The target is prephenate dehydratase from an unclassified Prevotella, possibly just one domain of it: MCDPWNADSLRDLHQVDKASLVFAVPHEEGQLSQILSIFSFYKINLTKIQSLPIIGREWEYLFYVDVTYNDYIRYRQSIDAVRPLTKALKILGEYVAKN

The starting design is an 83-residue minibinder: SNEERRERARRIIRMMIPVLIVAFRMNKRQLALIAEFALHMFERHGIGEKARDAREFLEKLEKAESSEEIRRLHEELMRKLRA

This is the structural model for those sequences.
Amino acid sequence: MCDPWNADSLRDLHQVDKASLVFAVPHEEGQLSQILSIFSFYKINLTKIQSLPIIGREWEYLFYVDVTYNDYIRYRQSIDAVRPLTKALKILGEYVAKN
Amino acid sequence: SNEERRERARRIIRMMIPVLIVAFRMNKRQLALIAEFALHMFERHGIGEKARDAREFLEKLEKAESSEEIRRLHEELMRKLRA
């Protein structure tokens, strides 16, 4: 359900086109590839991916990713689709691409 | 323990194979990003042989200009990771 926002475009509500995310992936082998597939389906481009070890949880990793997108609503749909595959997903920030 | 370290290495390799398959279907830039991530994971977990394979793949991928060359490189990498 979009905010009726304005008659012009989603641009006025959603000027951002980048985001930084962090999420934990459980022990399942296919979870990361499923997440990547979802991002691909929603046209989300990864621009950075890093992992951090979770102390005391050797079989689970915390992933930090930066993404870009051209449709904020589709981006948020992708987050909704990915969240159930993670133990914790947090949007660290949403940004506007600029110099 | 050595057995636990070896099991962790196997899990990392098994995690990265499907991710690299998905990345290949996206585009060259995404494949390179994910291969760099795989290289990092292999280095951090002491999987030196596979880290070298990923590094060689990245060097060749940078020079590749056709989809067929990229496919051949990707297939070679997958074979080495599964070995």

The site includes a target helix carrying Leu32, Ser33, Leu36 and Ser40, a strand from Asn45 to Ser51, and nearby strand residues Tyr61 and Phe63. Target loops add Pro26 to Glu29, along with Glu58 and Trp59. The binder's first helix lies against the target helix and loops, while its second follows the strands. All structures and outcomes here are computed, and none has been checked by experiment.

The first design makes Val19→Met in the binder's first helix and is predicted to bind more weakly. Both side chains rest on target Leu32 and Ser33, but binder Glu7 now loses target Trp59. The longer methionine may crowd this spot and disturb the helix's fit.

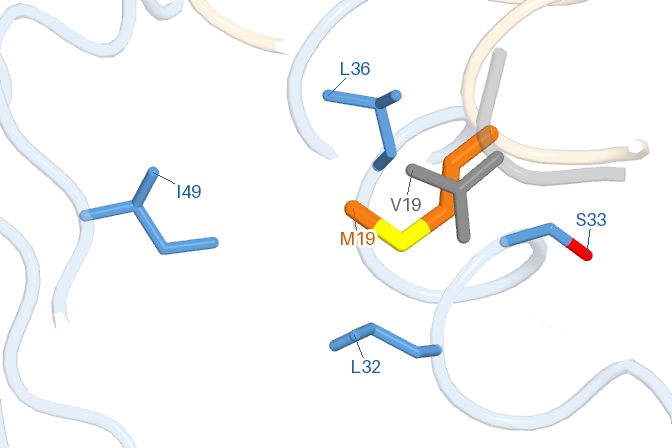
Val19→Met beside target Leu32, Ser33 and Leu36, with the old side chain gray, the new one orange and target residues blue. Only one of the repeated predictions is pictured each time, with dashes for its possible hydrogen bonds; some don't hold up in repeat predictions, and the text doesn't count them.

With His45→Tyr in the second helix, the modelled interface deteriorates sharply. The histidine sits against target Tyr61, whereas the variant cannot be placed reliably on the target. A larger ring may not fit there.

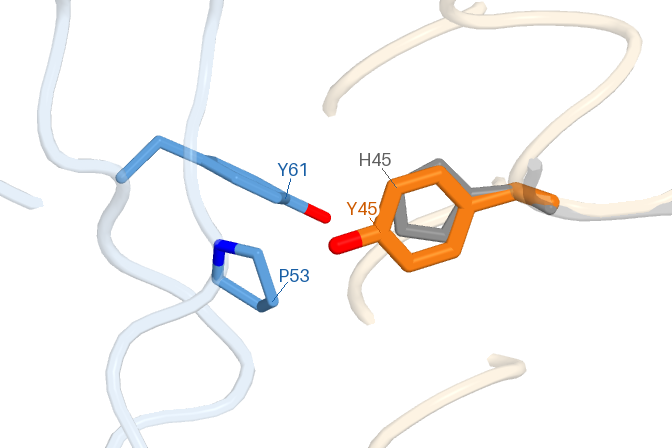
His45→Tyr laid onto the earlier pose, near target Pro53 and Tyr61.

Combining Arg8→Leu, Leu33→Met and Phe37→Tyr gives a design predicted to bind far more weakly. In the running best, Arg8 forms a salt bridge with target Glu58, Leu33 lies along the target strand, and Phe37 covers target Ile49, Gln50, Ser51 and Phe63. No dependable complex emerges, and either losing the charge pair or burying a hydroxyl could contribute.

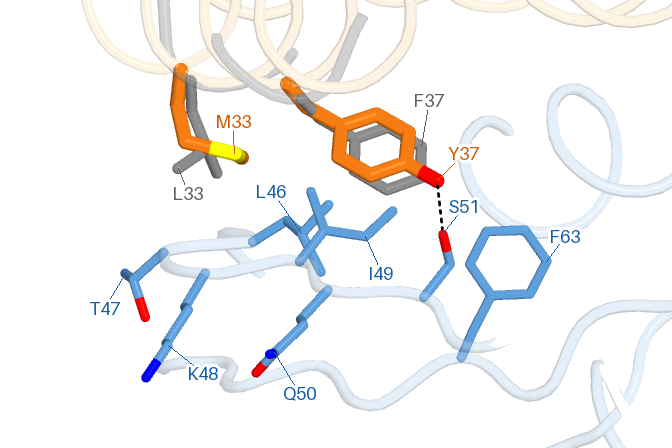
Phe37→Tyr and Leu33→Met with target Leu46 to Ser51 and Phe63.

Next come Glu7→Met, Gln30→Phe and Phe37→Tyr, and the modelled interface deteriorates severely, leaving the binding arrangement uncertain. Glu7 originally leans on target Trp59, and Gln30 hydrogen-bonds to the backbone of target Leu46, which a phenylalanine side chain cannot do. Tyr37 is again a suspect, though it is never tested alone.

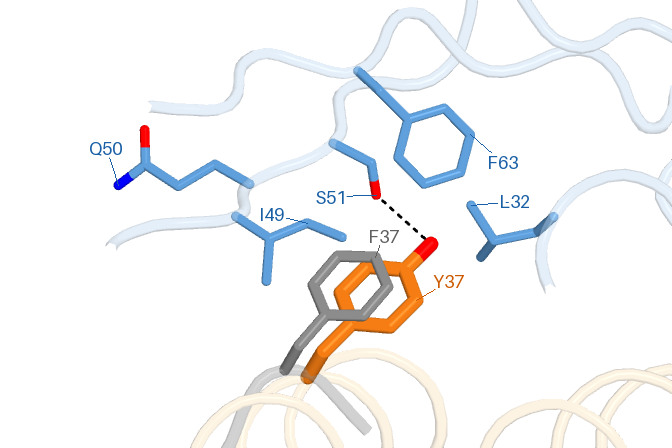
Phe37→Tyr among target Leu32, Ile49, Ser51 and Phe63.

The design with Arg11→Tyr, Val22→Asp and Phe37→Ile is predicted to bind much more weakly and has no trustworthy placement. Beforehand, Arg11 touches target Trp59 and Val22 touches target Leu36. Pressing a carboxylate against leucine should be costly, but its effect cannot be separated from the other mutations.

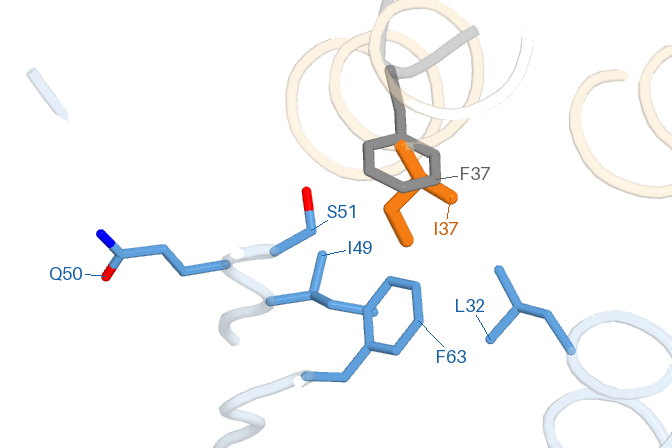
Phe37→Ile facing target Ile49, Gln50 and Phe63.

Met26→Leu, at the end of the first helix, makes the modelled interface deteriorate greatly. Methionine reaches target Leu36 and Ser40, while the leucine variant finds no convincing fit. Both are hydrophobic, so shape is the likelier cause: leucine is branched and less adaptable.

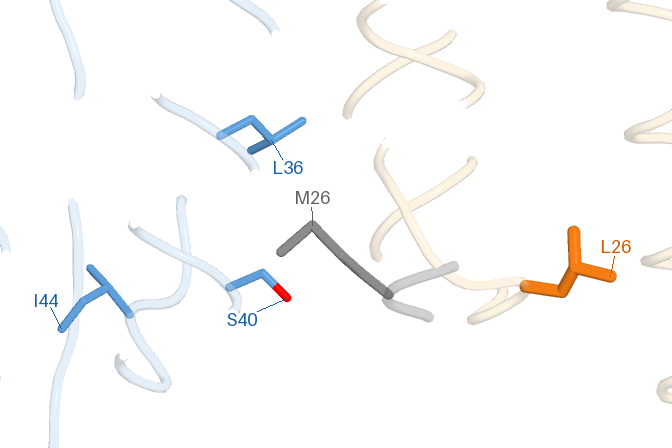
Met26→Leu superimposed on the earlier pose, beside target Leu36, Ser40 and Ile44.

Ile12→Tyr, Ala23→Ile and Met26→Ile together are predicted to weaken binding drastically. Ile12 normally meets target Tyr61, and Ala23 just grazes target Leu36, which Met26 also contacts. Added bulk and branching could obstruct the first helix, although the complex is too uncertain to show this.

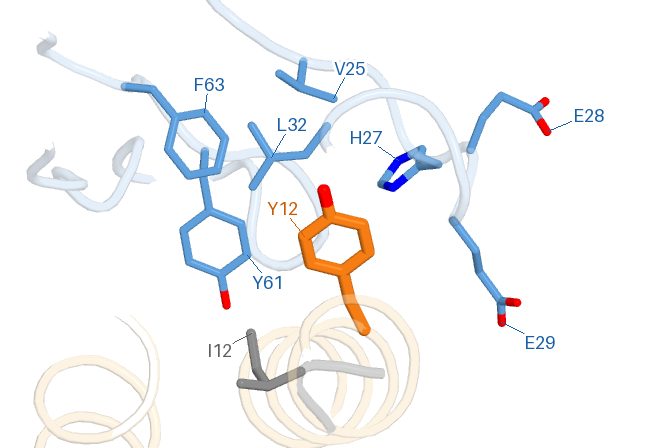
Ile12→Tyr laid onto the earlier pose, near target Glu29, Leu32, Tyr61 and Phe63.

With Glu7→Trp, Arg11→Thr and Val22→Trp, the modelled interface deteriorates heavily. These replace the Glu7 and Arg11 contacts with target Trp59 and the Val22 contact with target Leu36, and no reliable new contacts can be read. Tryptophan may simply be too big for valine's space.

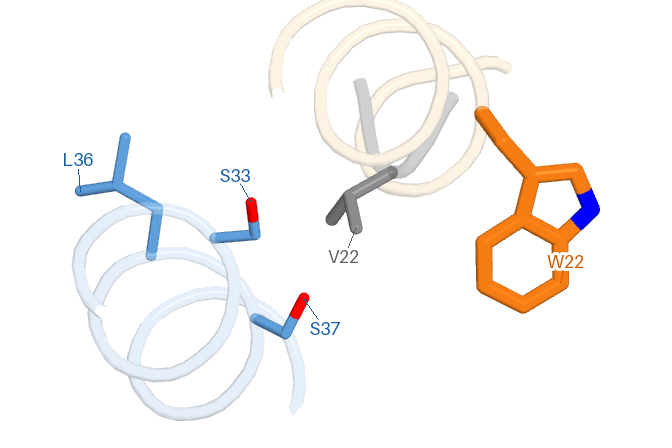
Val22→Trp next to target Ser33, Leu36 and Ser37.

Val19→Ala is predicted to bind more tightly and becomes the running best. Alanine keeps target Leu32 while easing off Ser33, and binder Met16 now reaches that leucine too. Given the methionine result, a small side chain here plausibly lets the helices settle together.

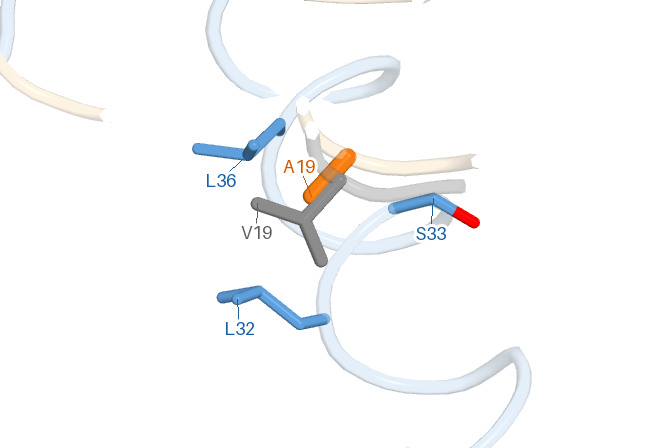
Val19→Ala opposite target Leu32, Ser33 and Leu36.

On that background, Pro18→Thr, Ala19→Asn and Arg44→Met cause the modelled interface to deteriorate sharply, with no credible docking. Pro18 only brushes target Ser33, but Ala19 lies on Leu32, an awkward partner for a polar amide. Methionine also cannot reproduce Arg44's hydrogen bonds to the backbone and side chain of target Ser51. Either change could matter.

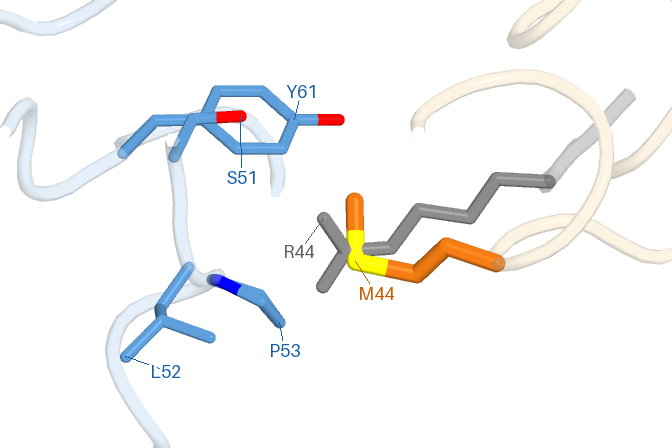
Arg44→Met near target Ser51, Pro53 and Tyr61.

The design carrying Pro18→Leu, Asn27→Gly and His40→Arg is predicted to bind far more tightly, and all three mutations are carried forward. Unlike the histidine, Arg40 hydrogen-bonds to the backbone of target Ile49. Leu18 lightly touches target Glu29, Gly30 and Ser33, while position 27, in a binder loop, gives up a faint contact with target Asn45.

Elsewhere, binder Met15 gains target Glu29 and Val22 gains Ser37, though Ile12 loses target Tyr61, and Met16 and Ala19 loosen from Leu32. Removing a mid-helix proline may regularize the first helix, and the new hydrogen bond may help, but neither effect is isolated.

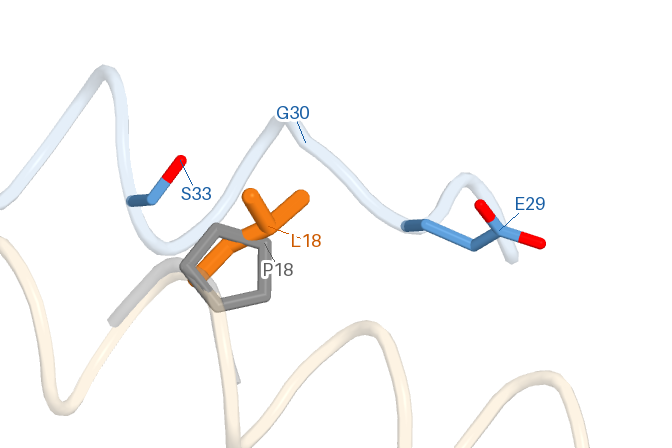
Pro18→Leu alongside target Glu29, Gly30 and Ser33.

In the second helix, Arg29→Glu, Ile34→Leu and Phe37→Ile give much weaker predicted binding and an unresolved complex. Arg29 has no consistent partner, whereas Ile34 contacts target Leu36 and Phe37 covers the target patch around Ile49. Reshaping those hydrophobic contacts seems the likelier problem.

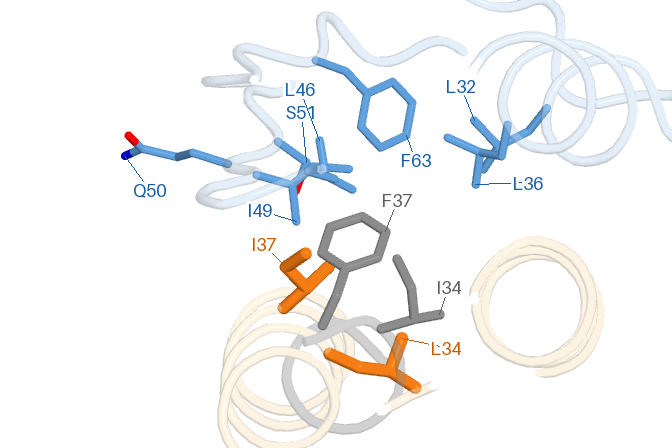
Phe37→Ile and Ile34→Leu with target Leu36, Leu46, Ile49 and Phe63.

After Leu18→Pro, Met26→Arg and Arg44→Lys, the modelled interface deteriorates greatly. Arg26 keeps target Ser40 and adds hydrogen bonds to Asn45 and the Ile44 backbone. However, Lys44 loses the hydrogen bonds to target Ser51, and with proline back, the recent gains at binder Met15 and Val22 vanish. New hydrogen bonds evidently do not guarantee a better design.

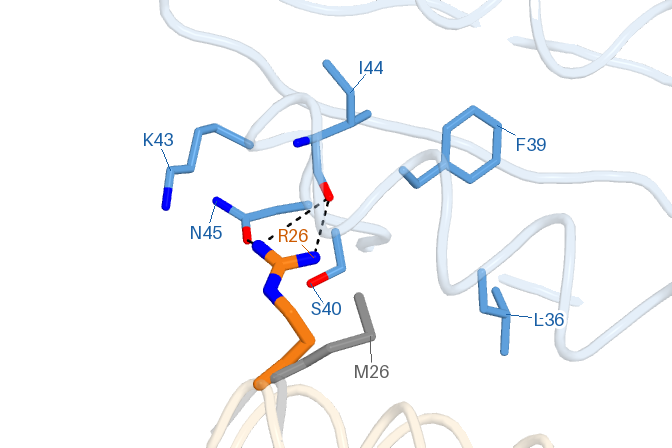
Met26→Arg among target Ser40, Ile44 and Asn45.

Asp53→Tyr leaves predicted binding essentially unchanged and is not kept. The position lies in the binder's third helix, where neither side chain makes lasting contact with the target.

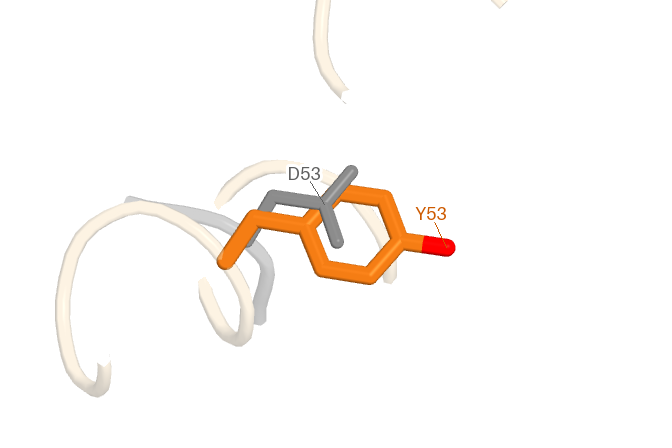
Asp53→Tyr, with no target residue close enough to draw.

With Ala19→Val, Met26→Ala and Arg44→Gln, the modelled interface holds about level, so the running best stays. Valine presses more fully on target Leu32, Ser33 and Leu36, while Ala26 and Gln44 only skim target Ser40 and Ser51, respectively. Gains may offset losses, and neither Met26 nor Arg44 is indispensable in this combination.

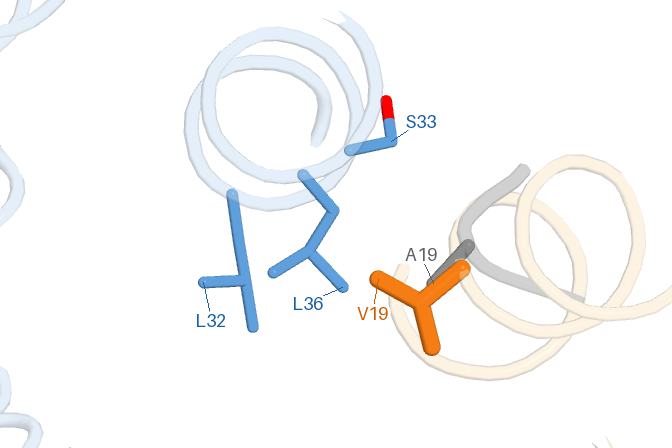
Ala19→Val against target Leu32, Ser33 and Leu36.

Arg11→Tyr, Phe24→Val and Phe37→Leu come next, and the modelled interface improves, making this the running best. Arg11 was hydrogen-bonded to the backbone of target His27. Tyrosine instead bonds to the backbones of target Pro26 and Glu28, and nestles against His27, Glu28, Glu29 and Trp59. Leu37 retains target Ile49, Gln50 and Phe63 but drops Ser51, and position 24 has no regular partner before or after.

Binder Glu7 and Ile12 regain target Trp59 and Tyr61, and Gln30 bonds to target Asn45, although Leu33 and Arg40 lose their contacts with target Ile49. Tyr11 is an appealing but unproven explanation. Its presence here suggests that the earlier Tyr11 design suffered from Asp22 or Ile37.

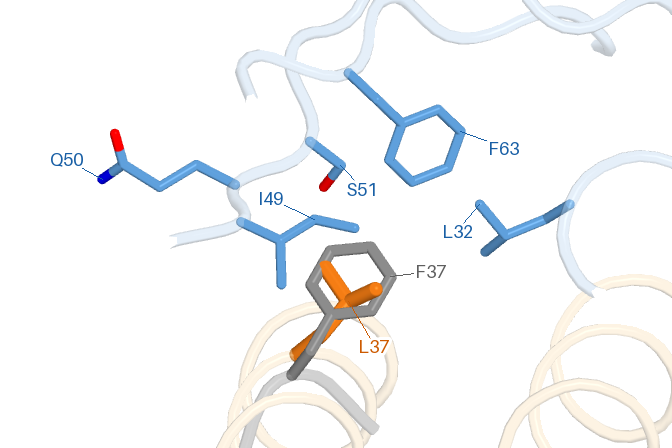
Phe37→Leu beside target Ile49, Gln50, Ser51 and Phe63.

A design with Arg8→Lys, Tyr11→Asn and Arg14→Thr is predicted to bind far more weakly. Lys8 keeps target Trp59 but loses the salt bridge to Glu58, Thr14 loses the one to target Glu29, and Asn11 holds none of tyrosine's contacts. The binder shifts and sheds other first-helix contacts, suggesting that these long side chains jointly anchor it to the loops.

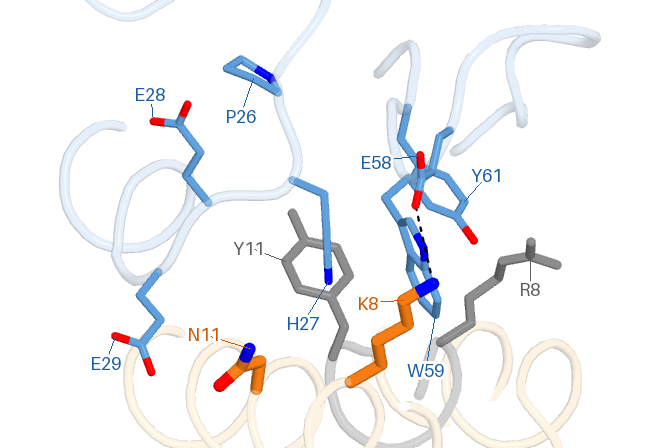
Tyr11→Asn and Arg8→Lys with target Pro26 to Glu29, Glu58 and Trp59.

With Met16→Asp, Val22→Leu and Leu37→Val, the modelled interface deteriorates severely, and the binder's position becomes unclear. Previously, Met16 grazes target Leu32, Val22 fits against Ser33, Leu36 and Ser37, and Leu37 reaches the target strands. Charge near a leucine, extra bulk at 22 and shorter reach at 37 are all possible causes.

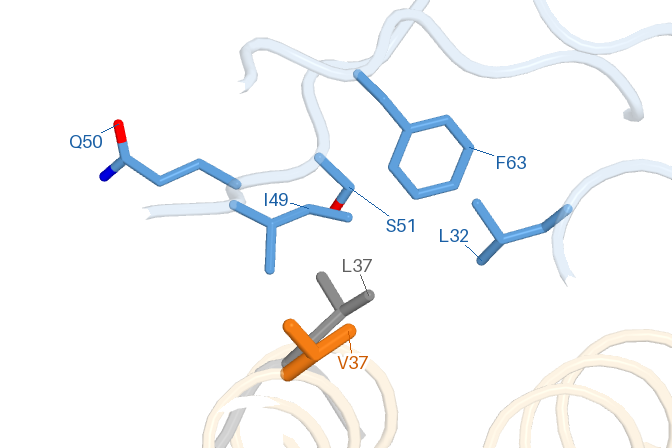
Leu37→Val overlaid on the earlier pose, near target Ile49, Gln50 and Phe63.

The best design overall carries Arg11→Tyr, Pro18→Leu, Val19→Ala, Phe24→Val, Asn27→Gly, Phe37→Leu and His40→Arg. Its complex is confidently modelled, and it is predicted to bind far more tightly than the start.

Its sequence is: SNEERRERARYIIRMMILALIVAVRMGKRQLALIAELALRMFERHGIGEKARDAREFLEKLEKAESSEEIRRLHEELMRKLRA

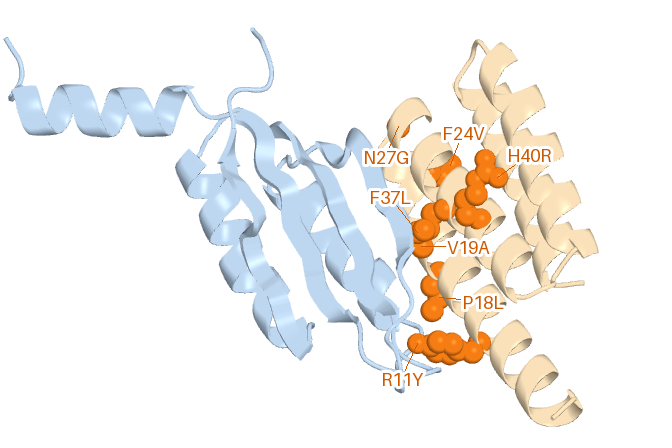
The final complex, with the target pale blue, the binder pale orange and side chains that differ from the start as orange spheres.

Against the target's loops, the predictions favor binder arginines at 8 and 14 to pair with Glu58 and Glu29, plus a tyrosine at 11 offering both a ring and backbone hydrogen bonds. Against the target's helix, they favor Met15, leucine over proline at 18, and compact nonpolar residues at 19 and 22. Methionine suits 26, with alanine tolerated in one combination.

Along the target's strands, the predictions favor hydrophobic binder residues at 33, 34, 37 and 41, with leucine or phenylalanine at 37. These are flanked by Gln30 and His45, which hydrogen-bond to the target. The clearest things to avoid are Met19, Leu26 and Tyr45, each tested alone. Tyrosine, isoleucine or valine at 37, and charged or larger residues at 22, also look unfavorable, though that evidence comes only from combined mutations.